A nanobody against a MerR family regulator, one swap at a time

Target, a MerR family transcriptional regulator from Micromonospora (possibly only one domain of it): MATVRIGAVAKATGCTPRALRHYEEHGLIASARAANGYREYDDGVVTRVRNIRHLLDAGLTLDDVRVFLPCLDGDVASAPPSPPVR

Starting binder, a nanobody: QVQLQESGGGLVQAGGSLRLSCAASAALSSLYFVGWYRQAPGKERAAAAAASSRGSTSAADSVKGRFTISRDNAKNTVYLQMNSLKPEDTAVYYCAAIVFGGSSPAYWGQGTQVTVSS

Predicted structure:
């Protein structure tokens, strides 16, 4: 299973590493330490972070996101942000 | 612009059941999230239950096993089945939704009062 480092997650999502640590502190994402001590995330984390950002942009609190995020894993993160109208 | 309209609130005895409806003016598949929040007297509004556009659901611990969220995409309506109601469930219940690609914050309904008597 592929893993990604915090910098790669930040680049892929447009978040800062500080924001990612903040989400981790609130239990929204989880990391593990590799044998070399580096913080790593599974490759599903990018999708999760994008979901978190969508909810926060809509005005939800981090506590709201923590309650609702489990139903949003995968399904919603894979969908376009809006219906295709082009 | 999405409009949300709640209905189904009312007075019910403890231990009873009630089903809330939230009718949306847009297809449910275009909503990133549709959920139910509640605000009890003197408390802050808190998340209760939610459903994604593809039907995955989540609920707050305080209502798990008692509240069930469901969807009817053909009617653009989300339901909250509330069973085993307790006086602590007394609150104004709000439907909320987030539209993919929308330019505004979450859309909220006007709320429907649920009162559970002991």
């Amino acid at each position: 299973m592929a893993t990604v480092r915090i910098g790669a997650v930040a680049k892929a999502t447009g978040c800062t590493p500080r924001a990612l640590r903040h989400y981790e502190e609130h239990g929204l994402i989880a990391s593990a330490r590799a044998a070399n001590g580096y913080r790593e995330y599974d490759d599903g984390v990018v999708t999760r972070v994008r979901n978190i950002r969508h909810l926060l942009d809509a005005g939800l609190t981090l506590d709201d996101v923590r309650v609702f995020l489990p139903c949003l894993d995968g399904d919603v993160a894979s969908a376009p942000p809006s219906p295709p109208v082009r | 612009q999405v409009q949300l309209q709640e209905s189904g609130g009312g007075l019910v005895q403890a231990g009873g059941s009630l089903r809330l409806s939230c009718a949306a003016s847009a297809a449910l598949s275009s909503l990133y999230f549709v959920g139910w929040y509640r605000q009890a007297p003197g408390k802050e509004r808190a998340a209760a239950a939610a459903a994604s556009s593809r039907g995955s659901t989540s609920a707050a611990d305080s209502v798990k096993g008692r509240f069930t969220i469901s969807r009817d995409n053909a009617k653009n309506t989300v339901y909250l089945q509330m069973n085993s109601l307790k006086p602590e469930d007394t609150a104004v219940y709000y439907c909320a939704a987030i539209v993919f690609g929308g330019s505004s914050p979450a859309y909220w309904g006007q709320g429907t009062q649920v009162t559970v008597s002991s």

MerR family proteins are transcription factors that bind DNA. The region of interest here runs from Asn51 to Pro81 of the target. Its helices present greasy side chains (Leu55, Val67, Phe68, Leu72, Val76) beside polar or acidic ones (Asn51, His54, Asp57, Asp64), and its loops, around Gly59, Gly74 and Pro80, offer exposed backbone. The binder can reach such a surface with three loops, CDR1, CDR2 and CDR3. Its residues are counted straight along the chain, not by an antibody numbering scheme. Nothing here was measured in a laboratory: the structures are computed, and each effect was called from a structure prediction model's own score for the interface. The starting binder had no reliably placed pose on the target, so its contacts could not be read. Each candidate below was built on the running best, which at the outset was the starting binder.

1. The first candidate carried A50L, a swap in CDR2. The predicted binding call for A50L against the target was a loss, so the running best stayed as it was. Leucine is larger and greasier than alanine, which might be expected to help on a greasy surface. Neither version was placed reliably, however, so no contact explains the result.

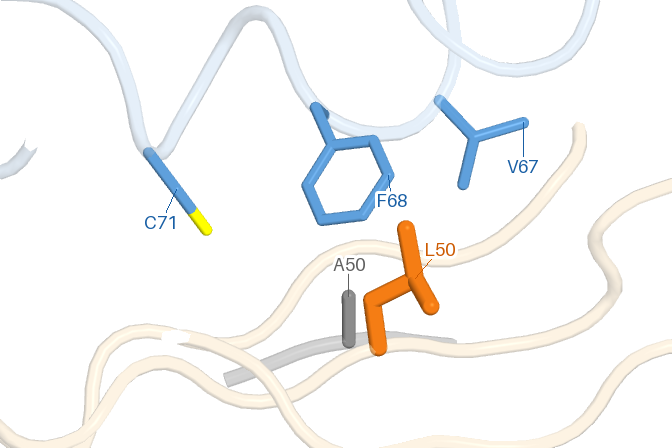
Close-up of A50L, with the old side chain in gray, the new one in orange and target residues Val67, Phe68 and Cys71 in blue. Dashes in these pictures mark polar contacts in a single prediction; some don't hold up in repeat predictions, and the text doesn't count them.

2. The next candidate carried S52M, also in CDR2. With S52M in place, predicted binding to the target was preserved, and the running best was kept. The swap replaced a small polar side chain with a long, flexible, greasy one. With no dependable pose before or after, the contacts cannot say why so large a chemical change made so little difference.

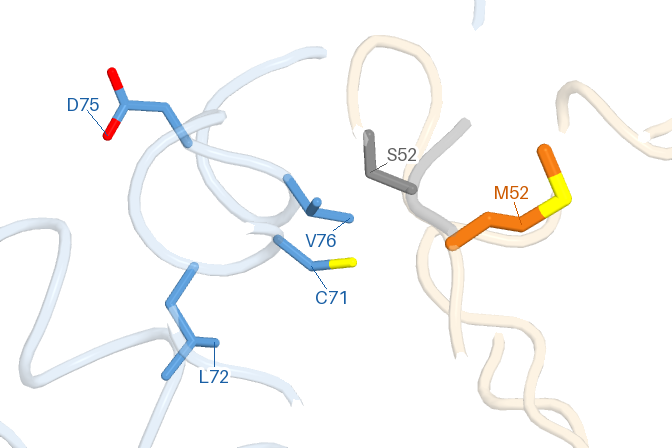
Close-up of S52M with target residues Cys71, Leu72, Asp75 and Val76.

3. The third candidate carried S56W, further along CDR2. For S56W the predicted affinity went down, and the swap was not carried forward. Tryptophan is the bulkiest of the side chains and serine one of the smallest. Crowding is a possible reason, but it remains a guess, because neither version settled into a trustworthy position on the target.

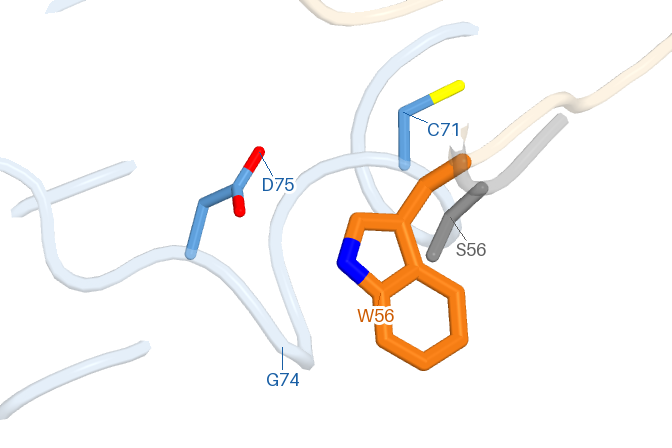
Close-up of S56W with target residues Cys71, Gly74 and Asp75.

4. The fourth candidate carried A59V, at the end of CDR2. Introducing A59V into the binder left its predicted affinity for the target about unchanged, so the running best remained the starting binder. Valine adds only a little greasy bulk to alanine. Such a modest change might well pass unnoticed, though again there was no reliable pose against which to check the idea.

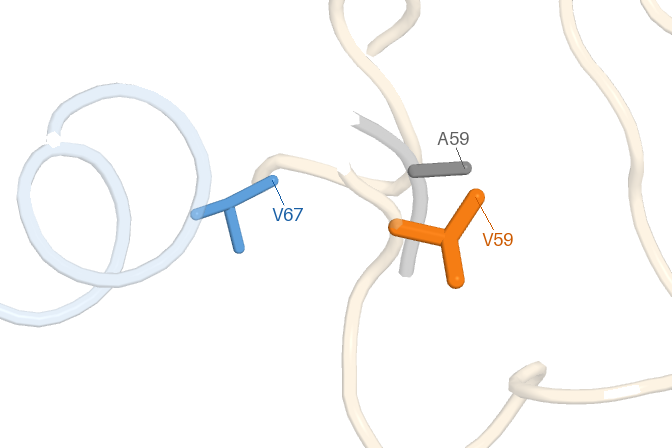
Close-up of A59V with target residue Val67.

5. The fifth candidate carried A106R, near the end of CDR3. The predicted binding call for A106R against the target was a gain, and this candidate became the running best. The binder's Ala106 had no readable contacts. Arg106 was modelled packing against the target's Gly59 and Leu60, with its side chain hydrogen-bonded to the backbone of Ala58 and Gly59. A plausible reason is that arginine is long and polar, and so can form hydrogen bonds that alanine's methyl group cannot.

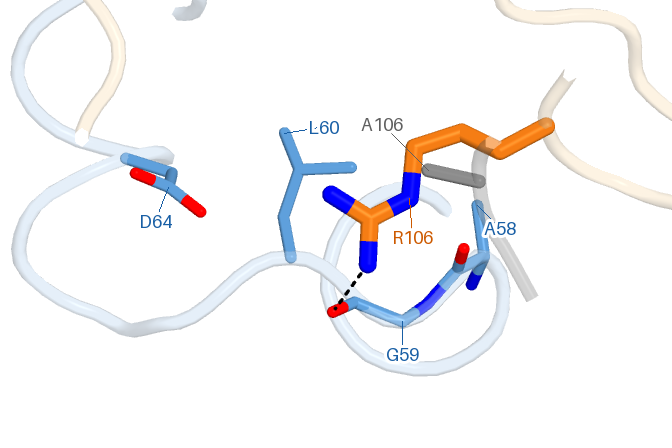
Close-up of A106R with target residues Ala58, Gly59, Leu60 and Asp64.

6. This candidate made four swaps at once: Y32E in CDR1, S56D in CDR2, and G101R and P105T in CDR3. With all four in place, predicted binding to the target was enhanced, and the set was carried forward as the new running best. The whole pose shifted. Tyr32 had packed on the target's Leu72, Val76 and Ala79, while Glu32 kept only Val76. Ser56 had packed on Cys71 and hydrogen-bonded to Asp73; Asp56 kept the packing alone. Gly101 had grazed Ser82, and Arg101 held nothing steadily. Pro105 had packed on Ala58, which Thr105 only brushed. Elsewhere, the binder's Phe33 gained packing on Val76, Ser53 a side-chain hydrogen bond to the backbone of Val76, and Arg54 packing on Gly74, while Tyr37 and Ala47 let go of Phe68. The new pose, rather than the swapped residues' own contacts, may account for the gain, and no single swap can claim it.

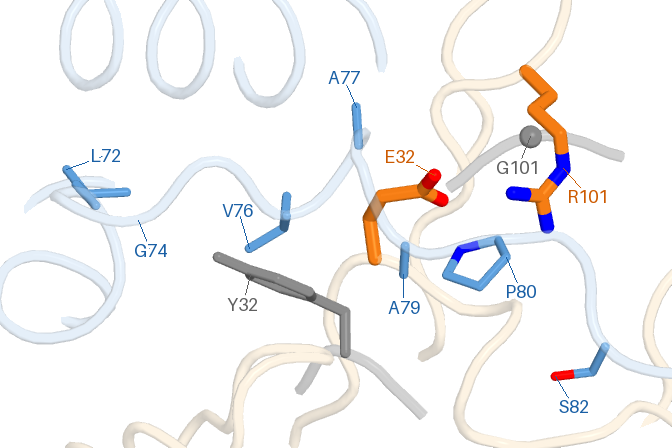
Close-up of Y32E and G101R with target residues Leu72, Gly74, Val76, Ala77, Ala79, Pro80 and Ser82.

7. This candidate carried F33K, in CDR1. For F33K the predicted affinity went sharply down, and the running best was unchanged. Phe33 had packed against the target's Leu55, Phe68, Cys71, Leu72 and Val76, a largely greasy group. With Lys33, the model no longer placed the residue reliably. The likely reason is that a positively charged side chain is poorly suited to surroundings that welcome an aromatic ring.

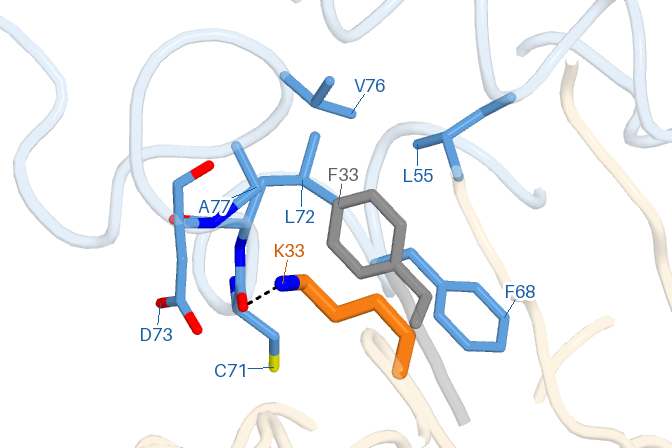
Close-up of F33K with target residues Leu55, Phe68, Cys71, Leu72, Asp73, Val76 and Ala77.

8. This candidate carried S52N, in CDR2. Introducing S52N into the binder decreased its predicted affinity for the target, so Ser52 was kept. The local picture looked better, not worse: Ser52 had only grazed Cys71 and Val76, whereas Asn52 packed on both and its side chain hydrogen-bonded to the backbone of Cys71. But the binder's Glu32 lost its packing on Val76, and Arg54 its packing on Gly74. Those losses may have outweighed the local gain.

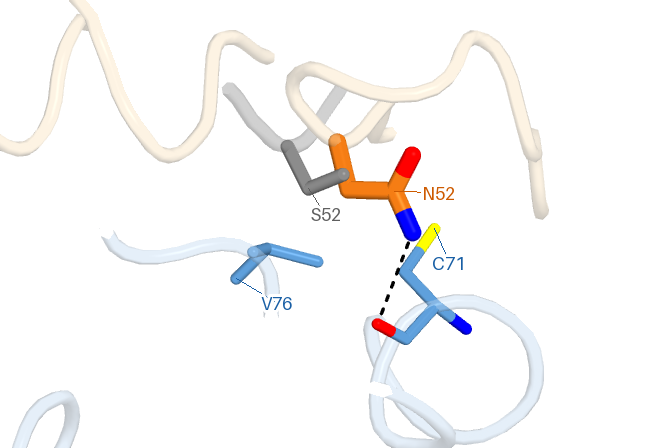
Close-up of S52N with target residues Cys71 and Val76.

9. This candidate paired A27E in CDR1 with T105V in CDR3. The predicted binding call for A27E with T105V was no real change, and neither swap was kept. Residue 27 held no steady contact with the target as alanine or as glutamate, and residue 105 only brushed Ala58 as threonine or as valine. The binder's Phe100 did lose its packing on Leu55. Swaps at the margin of an interface would be expected to matter little, which fits this result.

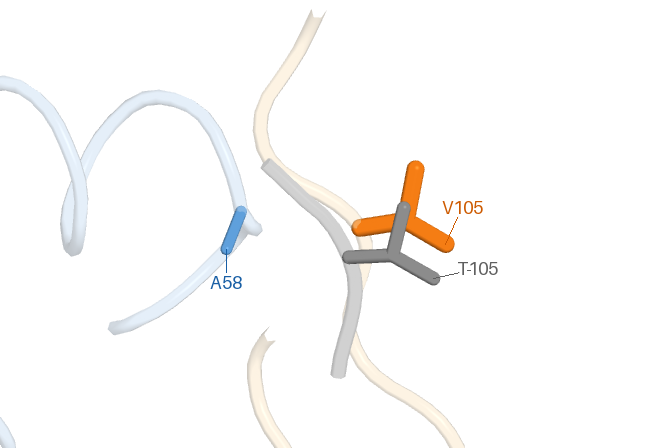
Close-up of T105V with target residue Ala58.

10. This candidate paired S52N in CDR2 with F100V in CDR3. With both in place, predicted binding to the target was enhanced, and the pair became the running best. Asn52 made the same contacts as in candidate 8: packing on Cys71 and Val76, and a side-chain hydrogen bond to the backbone of Cys71. Phe100 had packed on His54, Leu55 and Val76, while the smaller Val100 kept only His54. The binder's Phe33 gained packing on Asn51. S52N alone had been a predicted loss, so it does not explain the gain by itself. F100V was not tried alone, so whether it acted by itself or made Asn52 useful stays open.

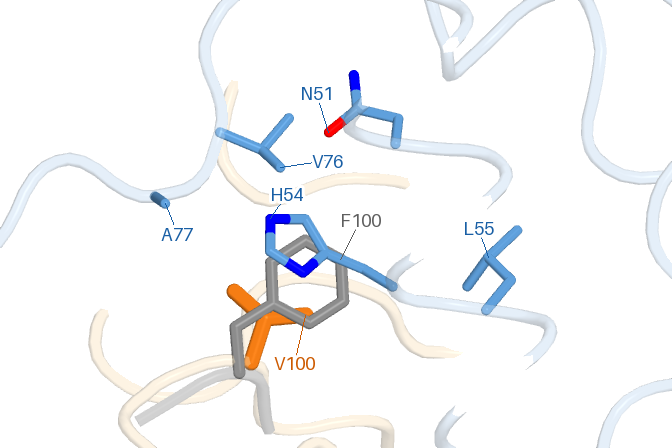
Close-up of F100V with target residues Asn51, His54, Leu55, Val76 and Ala77.

11. This candidate carried V100P, at the same CDR3 position. For V100P the predicted affinity went sharply down, and Val100 was kept. Val100 had packed on the target's His54; Pro100 held no steady contact. In CDR2, Asn52 lost its packing on Val76 and Asp56 its packing on Cys71. Proline's ring stiffens the backbone, so it may have forced the loop into a less suitable shape.

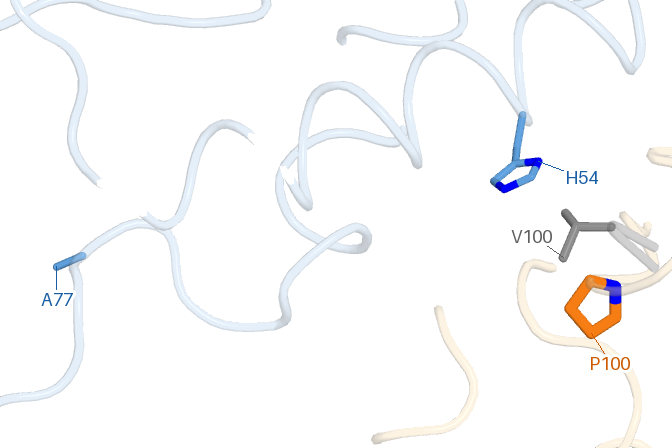
Close-up of V100P with target residues His54 and Ala77.

12. This candidate paired E32V in CDR1 with S58R in CDR2. Introducing E32V and S58R together into the binder greatly decreased its predicted affinity for the target, and neither was carried forward. Glu32 had packed on Val76. Ser58 had packed on Pro70, with its side chain hydrogen-bonded to the backbone of Val67. Neither replacement was placed with any confidence. Arginine's bulk in serine's place is one possible cause, but this pair alone cannot separate the two swaps.

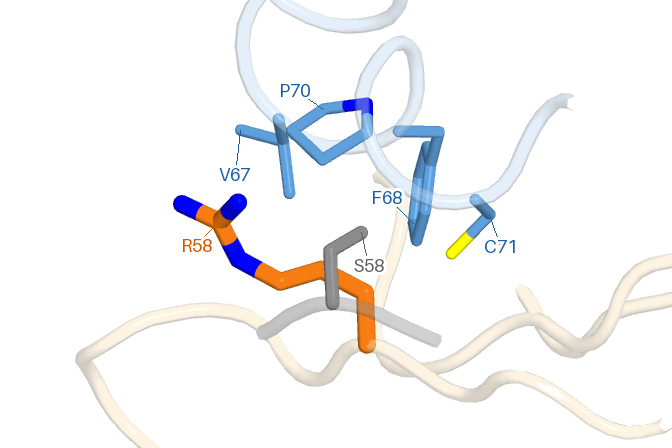
Close-up of S58R with target residues Val67, Phe68, Pro70 and Cys71.

13. This candidate carried S58M alone. The predicted binding call for S58M against the target was a large loss, and Ser58 stayed in the running best. The serine's hydrogen bond to the backbone of Val67 and its packing on Pro70 gave way to a methionine with no reliable placement. Methionine and arginine are both much larger than serine, so limited room at this position would fit both results. How much E32V had contributed to the previous one remains unknown.

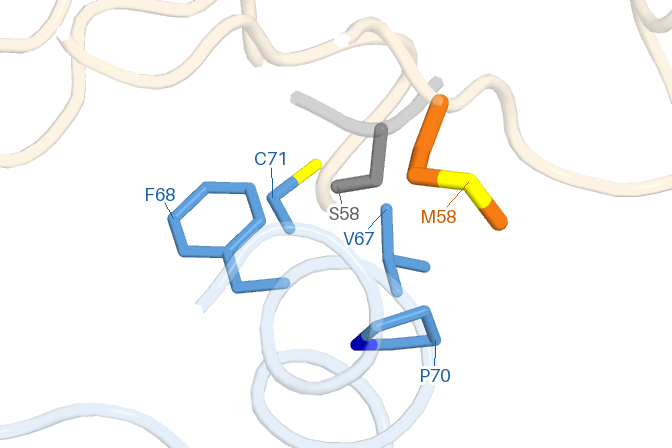
Close-up of S58M with target residues Val67, Phe68, Pro70 and Cys71.

14. This candidate paired N52R with D56Y, both in CDR2. With the two in place, predicted binding to the target was severely diminished, and the running best was kept. Arg52 had more hydrogen bonds than Asn52, reaching the backbone of Cys71, Asp73, Gly74 and Asp75, but it lost the packing on Val76. Tyr56 packed on Cys71, as Asp56 had. Val100 gained packing on Val76, while Phe33 lost Asn51, Arg54 lost Gly74 and Ile98 lost Leu55. Two larger side chains may have disturbed the neighboring contacts, though the pair does not show which was responsible.

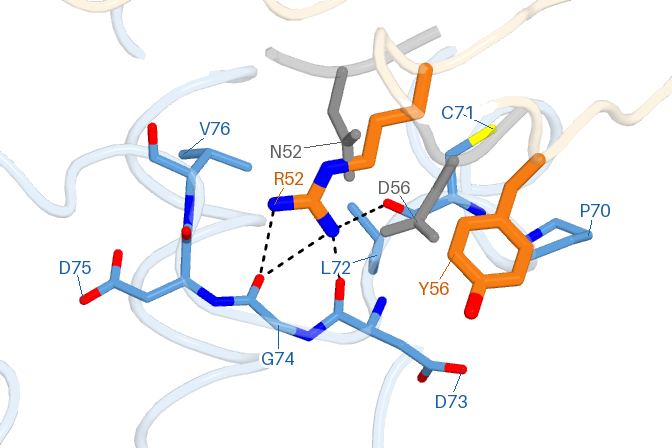
Close-up of N52R and D56Y with target residues Pro70, Cys71, Leu72, Asp73, Gly74, Asp75 and Val76.

15. This candidate carried D56W alone. For D56W the predicted affinity went down, and Asp56 was retained. Asp56 had packed on the target's Cys71, whereas Trp56 merely grazed Pro70 and Cys71. The bulky ring system may simply not fit well here, so its extra surface brought no extra packing.

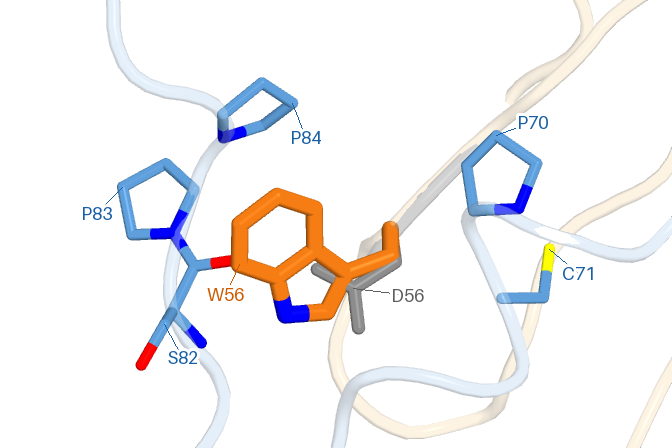
Close-up of D56W, the old binder laid onto the new pose, with target residues Pro70, Cys71, Ser82, Pro83 and Pro84.

16. This candidate made four swaps: S53Y in CDR2, and V100S, R101F and R106L in CDR3. Introducing them together greatly decreased the binder's predicted affinity for the target, and none was kept. Ser53 had hydrogen-bonded through its side chain to the backbone of Val76; Tyr53 only touched Asp75. Val100 had packed on His54; Ser100 grazed Ala79 and Pro80. Arg101 had grazed those same two residues; Phe101 packed on Pro80 and Pro81. Arg106 had packed on Ala58 and Leu60, hydrogen-bonded to the backbone of Gly59 and formed a salt bridge with Asp64; Leu106 kept only Leu60. Phe33 also lost Asn51, Leu55 and Cys71, despite new contacts from Glu32 to His54 and from Tyr37 and Ala47 to Phe68. Uncharged leucine cannot form a salt bridge, which may be part of the cause, but the four effects cannot be separated.

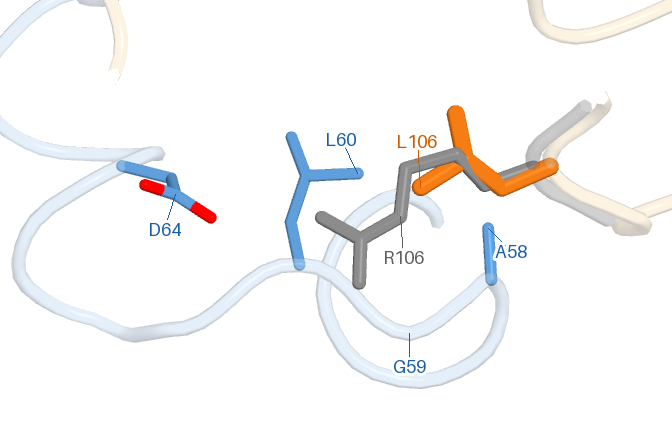
Close-up of R106L with target residues Ala58, Gly59, Leu60 and Asp64.

17. This candidate carried I98L, in CDR3. The predicted binding call for I98L against the target was a large loss, and Ile98 was kept. Ile98 had packed on Leu55, Leu60 and Phe68, but Leu98 had no dependable placement. The two side chains are equally greasy and differ only in where they branch. Shape may therefore matter here, yet the contacts do not explain so large an effect.

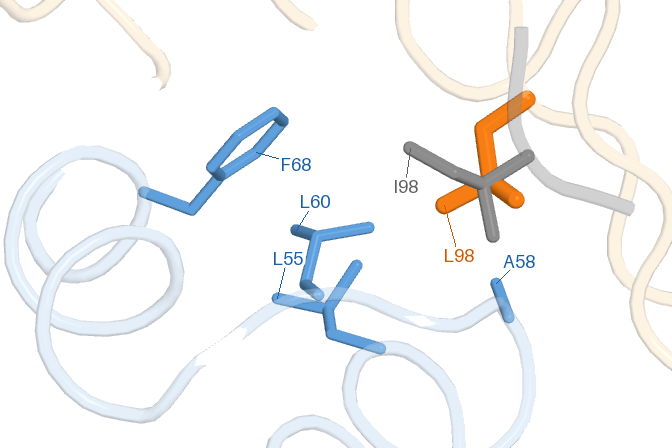
Close-up of I98L with target residues Leu55, Ala58, Leu60 and Phe68.

18. This candidate carried R54L, in CDR2. With R54L in place, predicted binding to the target was enhanced, and the swap entered the running best. Arg54 had packed on Gly74 and Val76, and Leu54 packed on the same two. The list of contacts therefore does not explain the gain. One possible reason is that uncharged, greasy leucine suits Val76 better than charged arginine does.

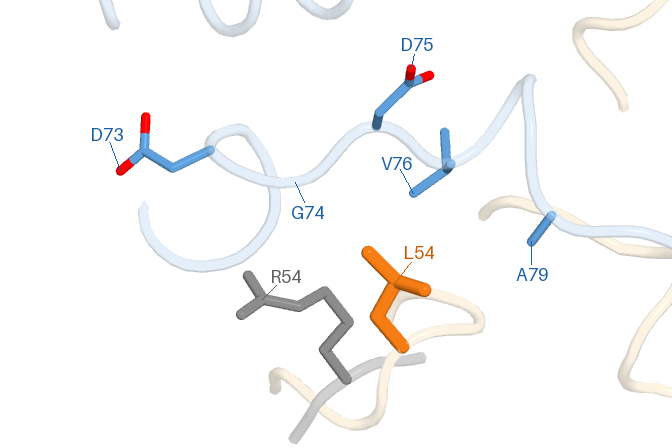
Close-up of R54L with target residues Asp73, Gly74, Asp75, Val76 and Ala79.

The last running best is the overall best. It carries Y32E, S52N, R54L, S56D, F100V, G101R, P105T and A106R, and was predicted to bind far better than the starting binder, through an interface modelled with moderate confidence: QVQLQESGGGLVQAGGSLRLSCAASAALSSLEFVGWYRQAPGKERAAAAAANSLGDTSAADSVKGRFTISRDNAKNTVYLQMNSLKPEDTAVYYCAAIVVRGSSTRYWGQGTQVTVSS

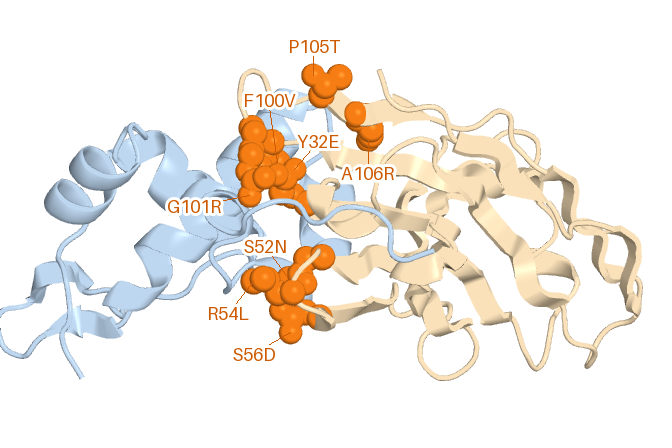
The whole final complex, with the target in pale blue, the binder in pale orange and the side chains that differ from the start as orange spheres.

What this target wants from a binder, as far as the predictions go, is a greasy center with well-placed polar contacts around it. At the center, they favor an aromatic Phe33 and a branched Ile98 against Leu55, Phe68 and their neighbors; lysine at 33 and even leucine at 98 were costly. Position 58 favors a small polar serine that can reach the backbone of Val67, and large side chains there should be avoided. Position 56 also seems to disfavor bulk: tryptophan lowered the prediction both times, while aspartate arrived among other swaps and has not been proven on its own.

At position 106, the predictions favor a long, positively charged arginine, which reaches the backbone of Gly59 and the acidic Asp64. Position 54 favors leucine over arginine beside Gly74 and Val76. Asparagine at 52 looks useful only in context, since it lowered the prediction beside Phe100 and was part of a gain with Val100. At 100, valine is the best supported choice and proline is to be avoided. In the final model, Arg101 hydrogen-bonds through its side chain to the backbone of Ala77 and Ala79, but it too arrived in a group, as did Glu32 and Thr105, so their separate worth is unsettled. The broader lesson is that adding contacts is not enough: a new side chain also has to leave its neighbors' contacts in place.